Binding a helical face of ribonuclease HII

The site on ribonuclease HII from Actinomycetota poses a problem of mixed chemistry. Its largely helical surface sets aliphatic and aromatic side chains around a histidine, with charged groups of both signs and a stretch of strand nearby. A binder has to cover the nonpolar parts without leaving polar groups buried and unpaired.

The target sequence is: MAVGDLLLEPEKWGWRMGYARVAGTDEAGRGALAGPLVAAAVILPEERELAGLEGLTDSKLLAPEKRRQFFRTIIEVAESWNYACVAPGTIDSGGLQPANLSAMREAVAGLKPEPDLVIVDFYKVDDLEIPQWGLVHGDRVCRSVAAASVLAKVIRDHLMMVWAVLYPEYGFEKNKGYGTEQHWKALDELGPLPCHRASFKGVNQMELQLDEEYGA

The starting minibinder, of 68 residues, is: MTTEEKIKALATKAFDLLDEIFELYESDDVDEEEIKKKKAELKEALDELEKEEGEPPVDALAFIFRLL

Backbone model:
Amino acid sequence: MAVGDLLLEPEKWGWRMGYARVAGTDEAGRGALAGPLVAAAVILPEERELAGLEGLTDSKLLAPEKRRQFFRTIIEVAESWNYACVAPGTIDSGGLQPANLSAMREAVAGLKPEPDLVIVDFYKVDDLEIPQWGLVHGDRVCRSVAAASVLAKVIRDHLMMVWAVLYPEYGFEKNKGYGTEQHWKALDELGPLPCHRASFKGVNQMELQLDEEYGA
Amino acid sequence: MTTEEKIKALATKAFDLLDEIFELYESDDVDEEEIKKKKAELKEALDELEKEEGEPPVDALAFIFRLL
């Protein structure tokens, strides 16, 4: 398969097997120290030339400007799209993987019309009653998964920019909430914000200090 | 203009401003004064959106993607 070109081959197989509404889903932000986890889901039209989506692929392989261009095209041409955000507090209380699976289920559940097949990158989403296919590198070989990856990434990056505007000292505009050296330095000097994931190692300095005192 | 139309216009403006801010940060010559102006415009749009929606600006911004 050509690099940067997505074929509708997985969706075509779904249609050939009798599925009518094939959705792709993906998430962004699993490893970040701050901000929500965002999942997105997309149904792309079968019958139309998808002008403006040439080169759509895994969001991580796209230049940021191109990702934003694709975002605008996807929301215009998609038959249906949806997203879900899971806040840091929910990640802290329930764990990262359950939050991720819940976000993906919610993103899929809000699609209208409802999909009859869901394609995910690699692993399956537990408790999803809709049939699903886990594809290795789904975001590179499945156009709807690639579209979902772009939606999730762009939405999350925009939310982190809002945090950067409100709290400019943490570098969110560049680090997107991830643990860069600058971000850790800001945490050390200023402490965590409500958008920080307090349960992630090192983020909540108060709990870490107490553990060291008891452990010593 | 209806309340719904005003809210959608504000959400679109906030989204467009965010795109512009990203473009400014990604340029070869970062124009800090233009970024400062756009951030101020964004904050004004978010404050106006909060008045119309009645939610905090950060929570309201997650909502704006449903309005696009």

All structures and binding outcomes here come from a structure prediction model, and none is measured.

The binder's first helix lies across target Phe71, His158 and Met161 and forms salt bridges to target Arg68 and Arg72. Its second helix touches target Val162 and Val165, and its third reaches target Leu159 and the strand carrying Tyr83. Each round tests a mutation against the parent sequence, meaning the best design so far.

Following F15Y in round 1, the binder is predicted to hold the target about as tightly as the parent sequence. Binder Phe15, in the first helix, rests against target Phe71, Arg72 and His158. Tyrosine keeps Phe71 and His158 but lets go of Arg72. The hydroxyl brings no evident benefit, and phenylalanine stays.

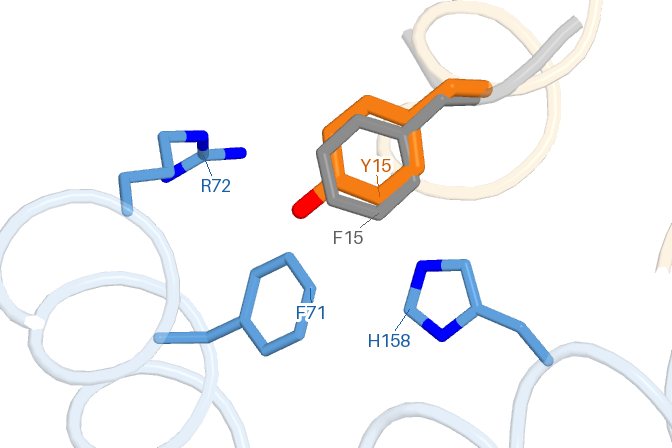
F15Y beside target Phe71, Arg72 and His158, with the old side chain in gray, the new one in orange and target residues in blue. Here and below, any dashes link polar atoms that lie close in one sampled model; the text follows the consensus of the predictions, so the two can differ.

Taken on its own, E26I in round 2 strongly disfavors predicted binding. Binder Glu26, late in the first helix, touches target Pro64 and pairs with target Arg68. Isoleucine cannot pair with a charge and lies against target Glu65 instead. Binder Glu23 picks up Arg68, apparently without making up the loss, and binder Phe15 loses target Arg72. The glutamate is retained.

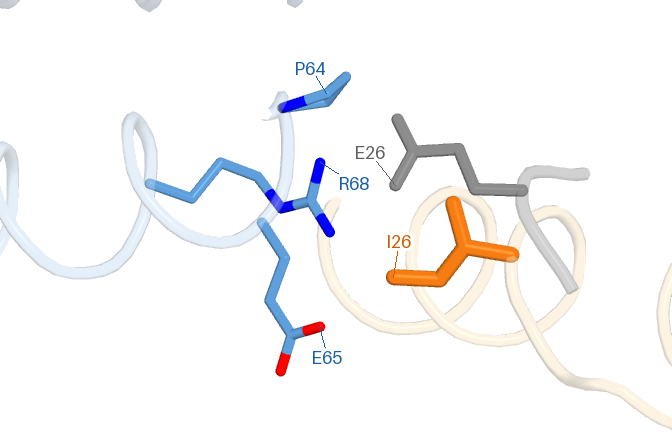
E26I with target Pro64, Glu65 and Arg68.

Predicted binding after L18I, in round 3, improves. Binder Leu18, in the first helix, contacts target His158, Met161 and Val162, and isoleucine gives up Val162. Elsewhere, binder Tyr25 gains a hydrogen bond to target Glu173 and a contact with target Lys174, while binder Lys39 forms a salt bridge to Glu173. The change in branching may let the helices settle so that these polar groups meet. L18I enters the parent sequence.

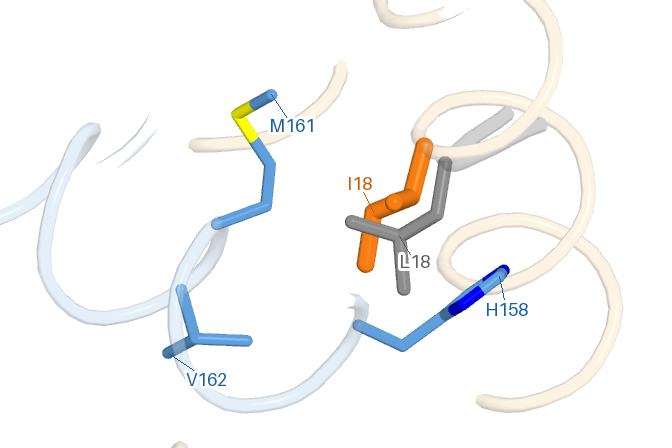
L18I with target His158, Met161 and Val162.

The I18K variant of round 4 brings neither gain nor loss in predicted binding. The binder shifts on the target, and lysine leaves target His158 to lie along Met161 and Val165. Binder Phe15 trades target Phe71 and Arg72 for Val162, binder Asp16 loses its salt bridge to Arg72, and binder Ile21 and Phe22 reach target Val165. The flexible lysine seems to be accommodated by rearrangement. Isoleucine stays.

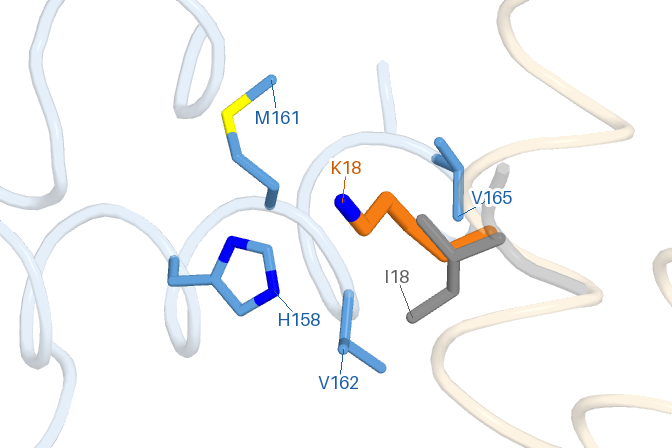
I18K with target His158, Met161, Val162 and Val165, the old binder superimposed on the new pose.

With F15Y in round 5, now alongside L18I, the binder is expected to bind about as tightly as its parent. This time tyrosine preserves the contacts with target Phe71, Arg72 and His158. Either ring appears to serve, and the mutation is not carried forward.

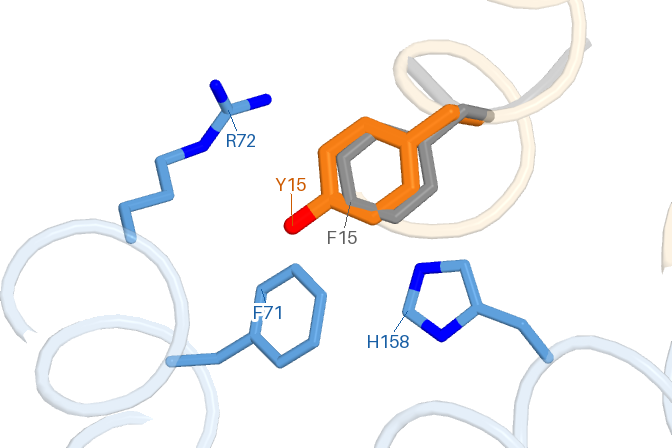
F15Y on the L18I background, with target Phe71, Arg72 and His158.

Following K43I in round 6, modelled affinity stays about level. Binder Lys43, in the second helix, lies against target Val165 and Leu166, whereas isoleucine reaches only Val165. A more hydrophobic residue earns nothing despite these nonpolar neighbors, so lysine remains.

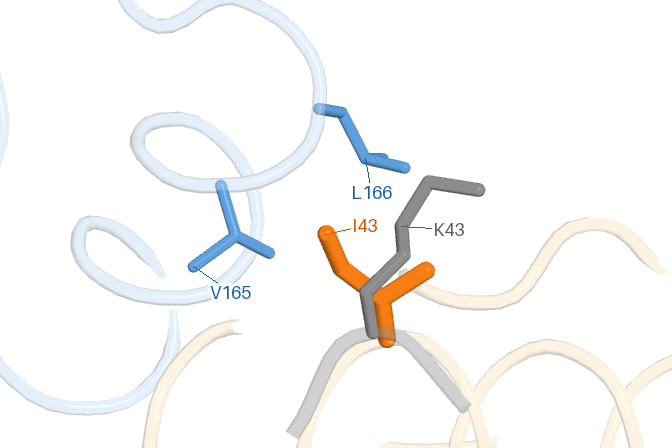
K43I with target Val165 and Leu166.

By itself, V58M in round 7 is computed to be neutral for binding. Binder Val58, in the third helix, touches target Val162 and Trp163, and methionine keeps only Trp163. Binder Pro57 gains target Leu166, while binder Glu26 and Ala62 lose target Pro64 and Leu159, respectively. The changes may offset one another, and the parent sequence stands.

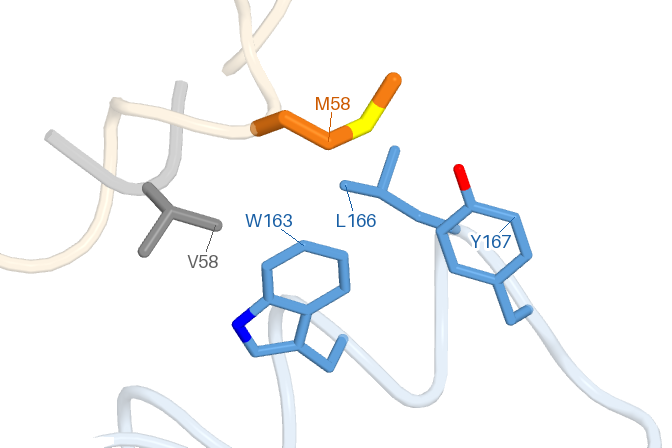
V58M with target Trp163, Leu166 and Tyr167, the old binder superimposed on the new pose.

Predicted binding after I21Y, in round 8, deteriorates. Both side chains meet target Met161 from the first helix, but binder Tyr25 loses its hydrogen bond to target Glu173, even as binder Val58 gains target Leu159. A ring one helical turn from Tyr25 plausibly disturbs its placement. Isoleucine is retained.

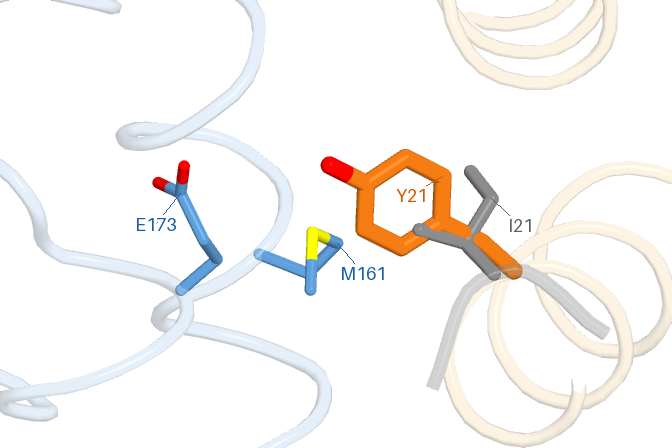
I21Y with target Met161 and Glu173.

The I18F variant of round 9 is one to drop, with far weaker predicted binding. The ring keeps target His158 and Met161 and regains Val162. However, binder Phe22 loses target Lys176, binder Ala62 loses target Leu159, and binder Arg66 loses a backbone hydrogen bond to target Tyr83. Such scattered losses suggest that rigid bulk here props the interface open in a way that flexible lysine does not.

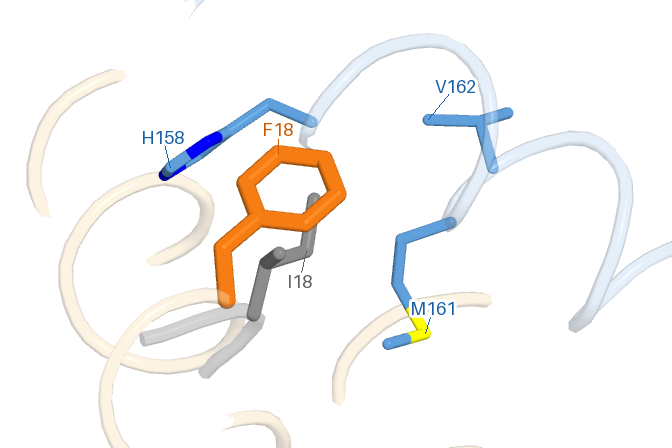
I18F with target His158, Met161 and Val162.

With F65I in round 10, the binder is predicted to bind more tightly. Binder Phe65, in the third helix, contacts target Phe71, Tyr83, Ile155 and His158. Isoleucine keeps just Tyr83 and Ile155, so the contacts alone do not explain the gain, though a smaller side chain may fit with less strain. F65I joins the parent sequence.

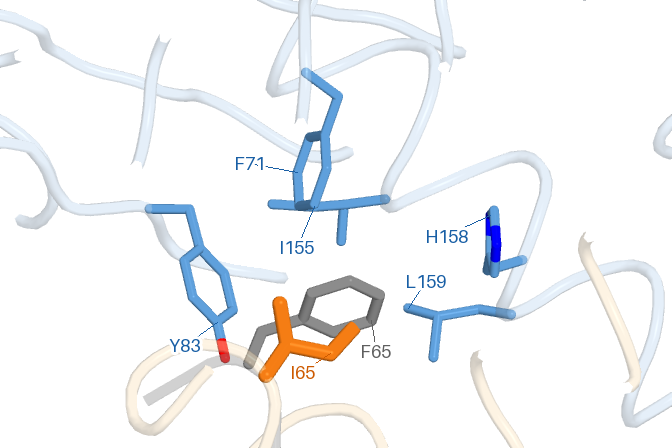
F65I with target Phe71, Tyr83, Ile155, His158 and Leu159.

Following L61F in round 11, the binder is expected to grip the target more tightly. Binder Leu61, in the third helix, touches only target Leu159, while phenylalanine spans His158, Leu159 and Val162. Binder Phe63 also gains a backbone hydrogen bond to target Tyr83. The broader nonpolar cover probably helps, and the ring may use room left by F65I, although it is not tested without that mutation. L61F is carried forward.

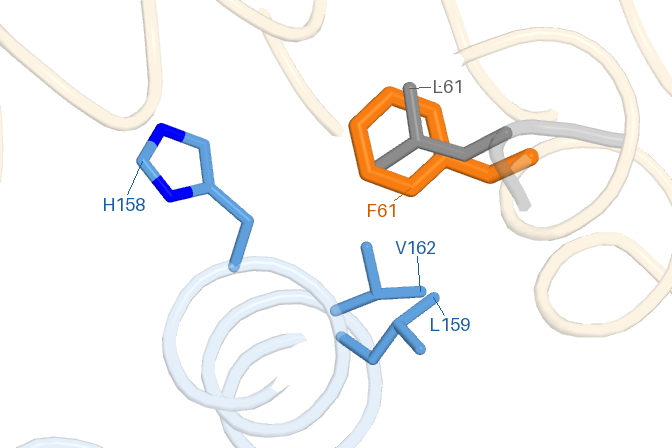
L61F with target His158, Leu159 and Val162.

Taken on its own, L46F in round 12 appears neutral for predicted binding. Leucine and phenylalanine both meet target Val162 from the second helix. The ring finds no new partner, and binder Leu42 and Lys43 lose target Val165 and Leu166, respectively. Leucine stays.

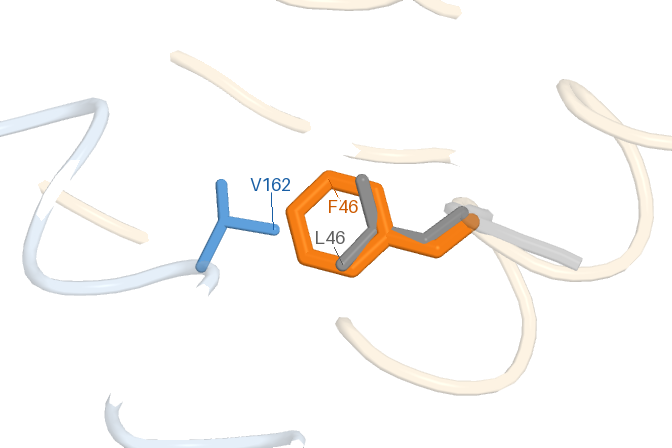
L46F with target Val162.

Computed binding after F15D, in round 13, weakens. Aspartate forms a hydrogen bond with target His158 but abandons the ring's contacts with target Phe71 and Arg72. Binder Asp16 loses its salt bridge to Arg72, and binder Tyr25 and Ala62 lose target Met161 and Leu159, though binder Glu26 regains target Pro64. Given that tyrosine is tolerated, aromatic surface seems to be what matters here. Phenylalanine is retained.

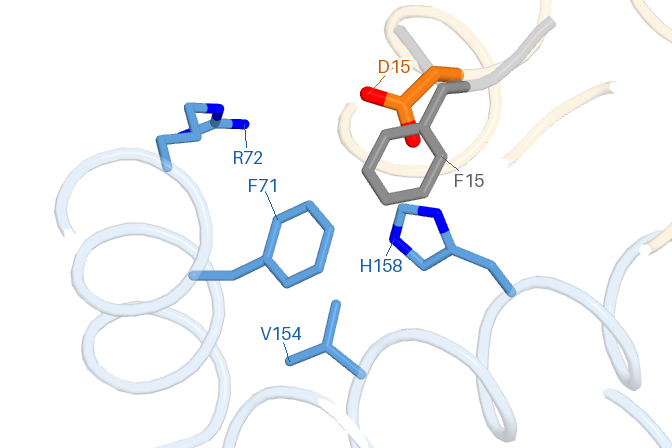
F15D with target Phe71, Arg72, Val154 and His158.

The Y25R variant of round 14 shows no predicted gain or loss. Binder Tyr25, in the first helix, touches target Met161, Glu173 and Lys174 and hydrogen-bonds to Glu173. Arginine replaces all this with a salt bridge to Glu173, while binder Arg66 gains a hydrogen bond to target Asn82. Either way of engaging the carboxylate seems adequate, and tyrosine stays.

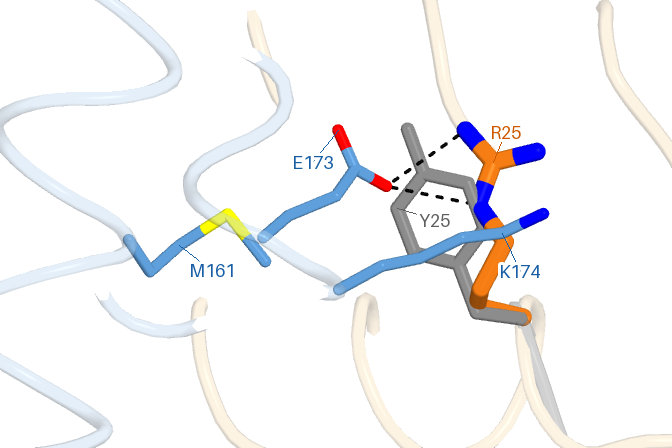
Y25R with target Met161, Glu173 and Lys174.

With I64N in round 15, the binder is modelled as binding more tightly. Binder position 64, in the third helix, only grazes target Tyr83 with either side chain, so the contacts offer no explanation. A polar amide may simply suit a position at the margin of the interface. I64N enters the parent sequence.

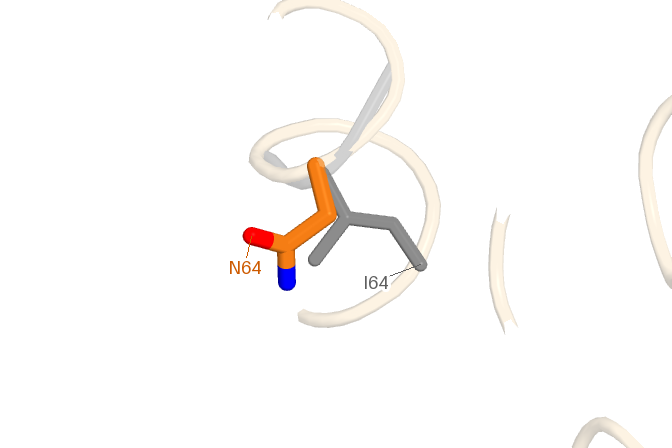
I64N, with no target residue near enough to be drawn.

Following E26D in round 16, predicted affinity is about the same. The shorter aspartate preserves the salt bridge to target Arg68. Set beside E26I, this suggests that charge matters more than reach at this position. The parent keeps glutamate.

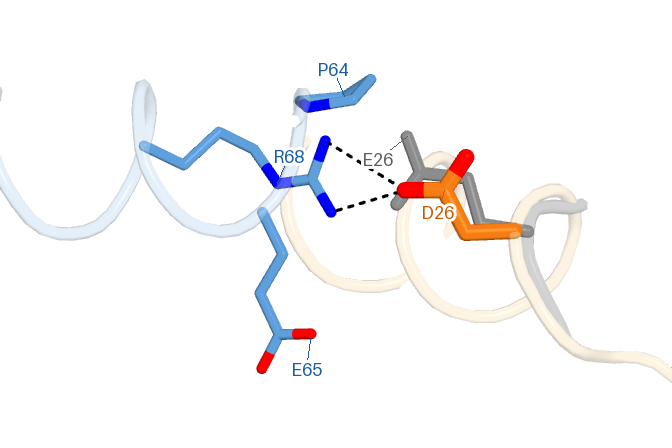
E26D with target Pro64, Glu65 and Arg68.

By itself, K43A in round 17 is predicted to be neutral for binding. Alanine gives up the lysine's contact with target Leu166 and scarcely reaches Val165. As with K43I, the side chain here seems to contribute little, and lysine stays.

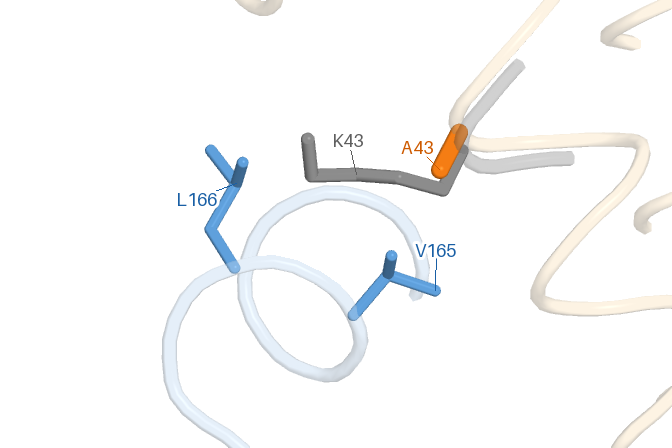
K43A with target Val165 and Leu166.

The best design overall is L18I+L61F+I64N+F65I, which is predicted to bind far better than the start and has a confidently modelled interface.

Its sequence is: MTTEEKIKALATKAFDLIDEIFELYESDDVDEEEIKKKKAELKEALDELEKEEGEPPVDAFAFNIRLL

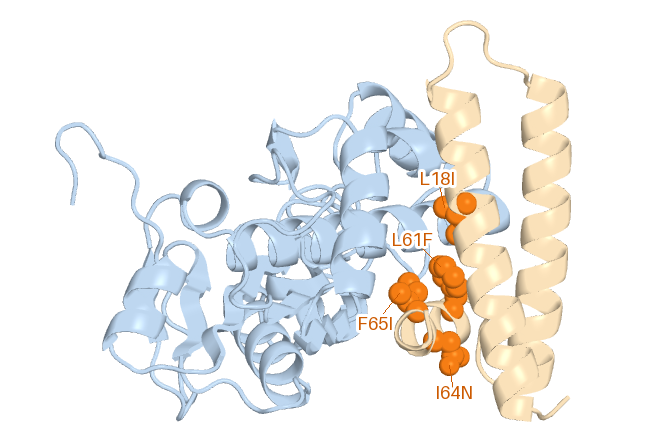
The final complex, with the target in pale blue, the binder in pale orange and side chains that differ from the start as orange spheres.

The predictions favor a binder that covers target His158, Leu159, Met161 and Val162 with carefully sized side chains. On the binder, that means isoleucine at 18 and 21, phenylalanine at 61, and a compact isoleucine at 65 against target Tyr83 and Ile155. An aromatic ring at binder position 15 spans target Phe71 and His158. Around this core, the predictions favor an acid at binder position 26 for target Arg68, a hydrogen-bond donor or cation at 25 for target Glu173, and asparagine over isoleucine at 64. Binder Asp16, Asp19 and Phe22, and the backbone hydrogen bonds to target Tyr83, also belong to the modelled interface, though no mutation tests them directly.

The substitutions tried at binder positions 43, 46 and 58 make little predicted difference. What the predictions disfavor is aromatic bulk at 18 or 21, a small acid in place of the ring at 15, and a hydrophobic residue in place of the acid at 26.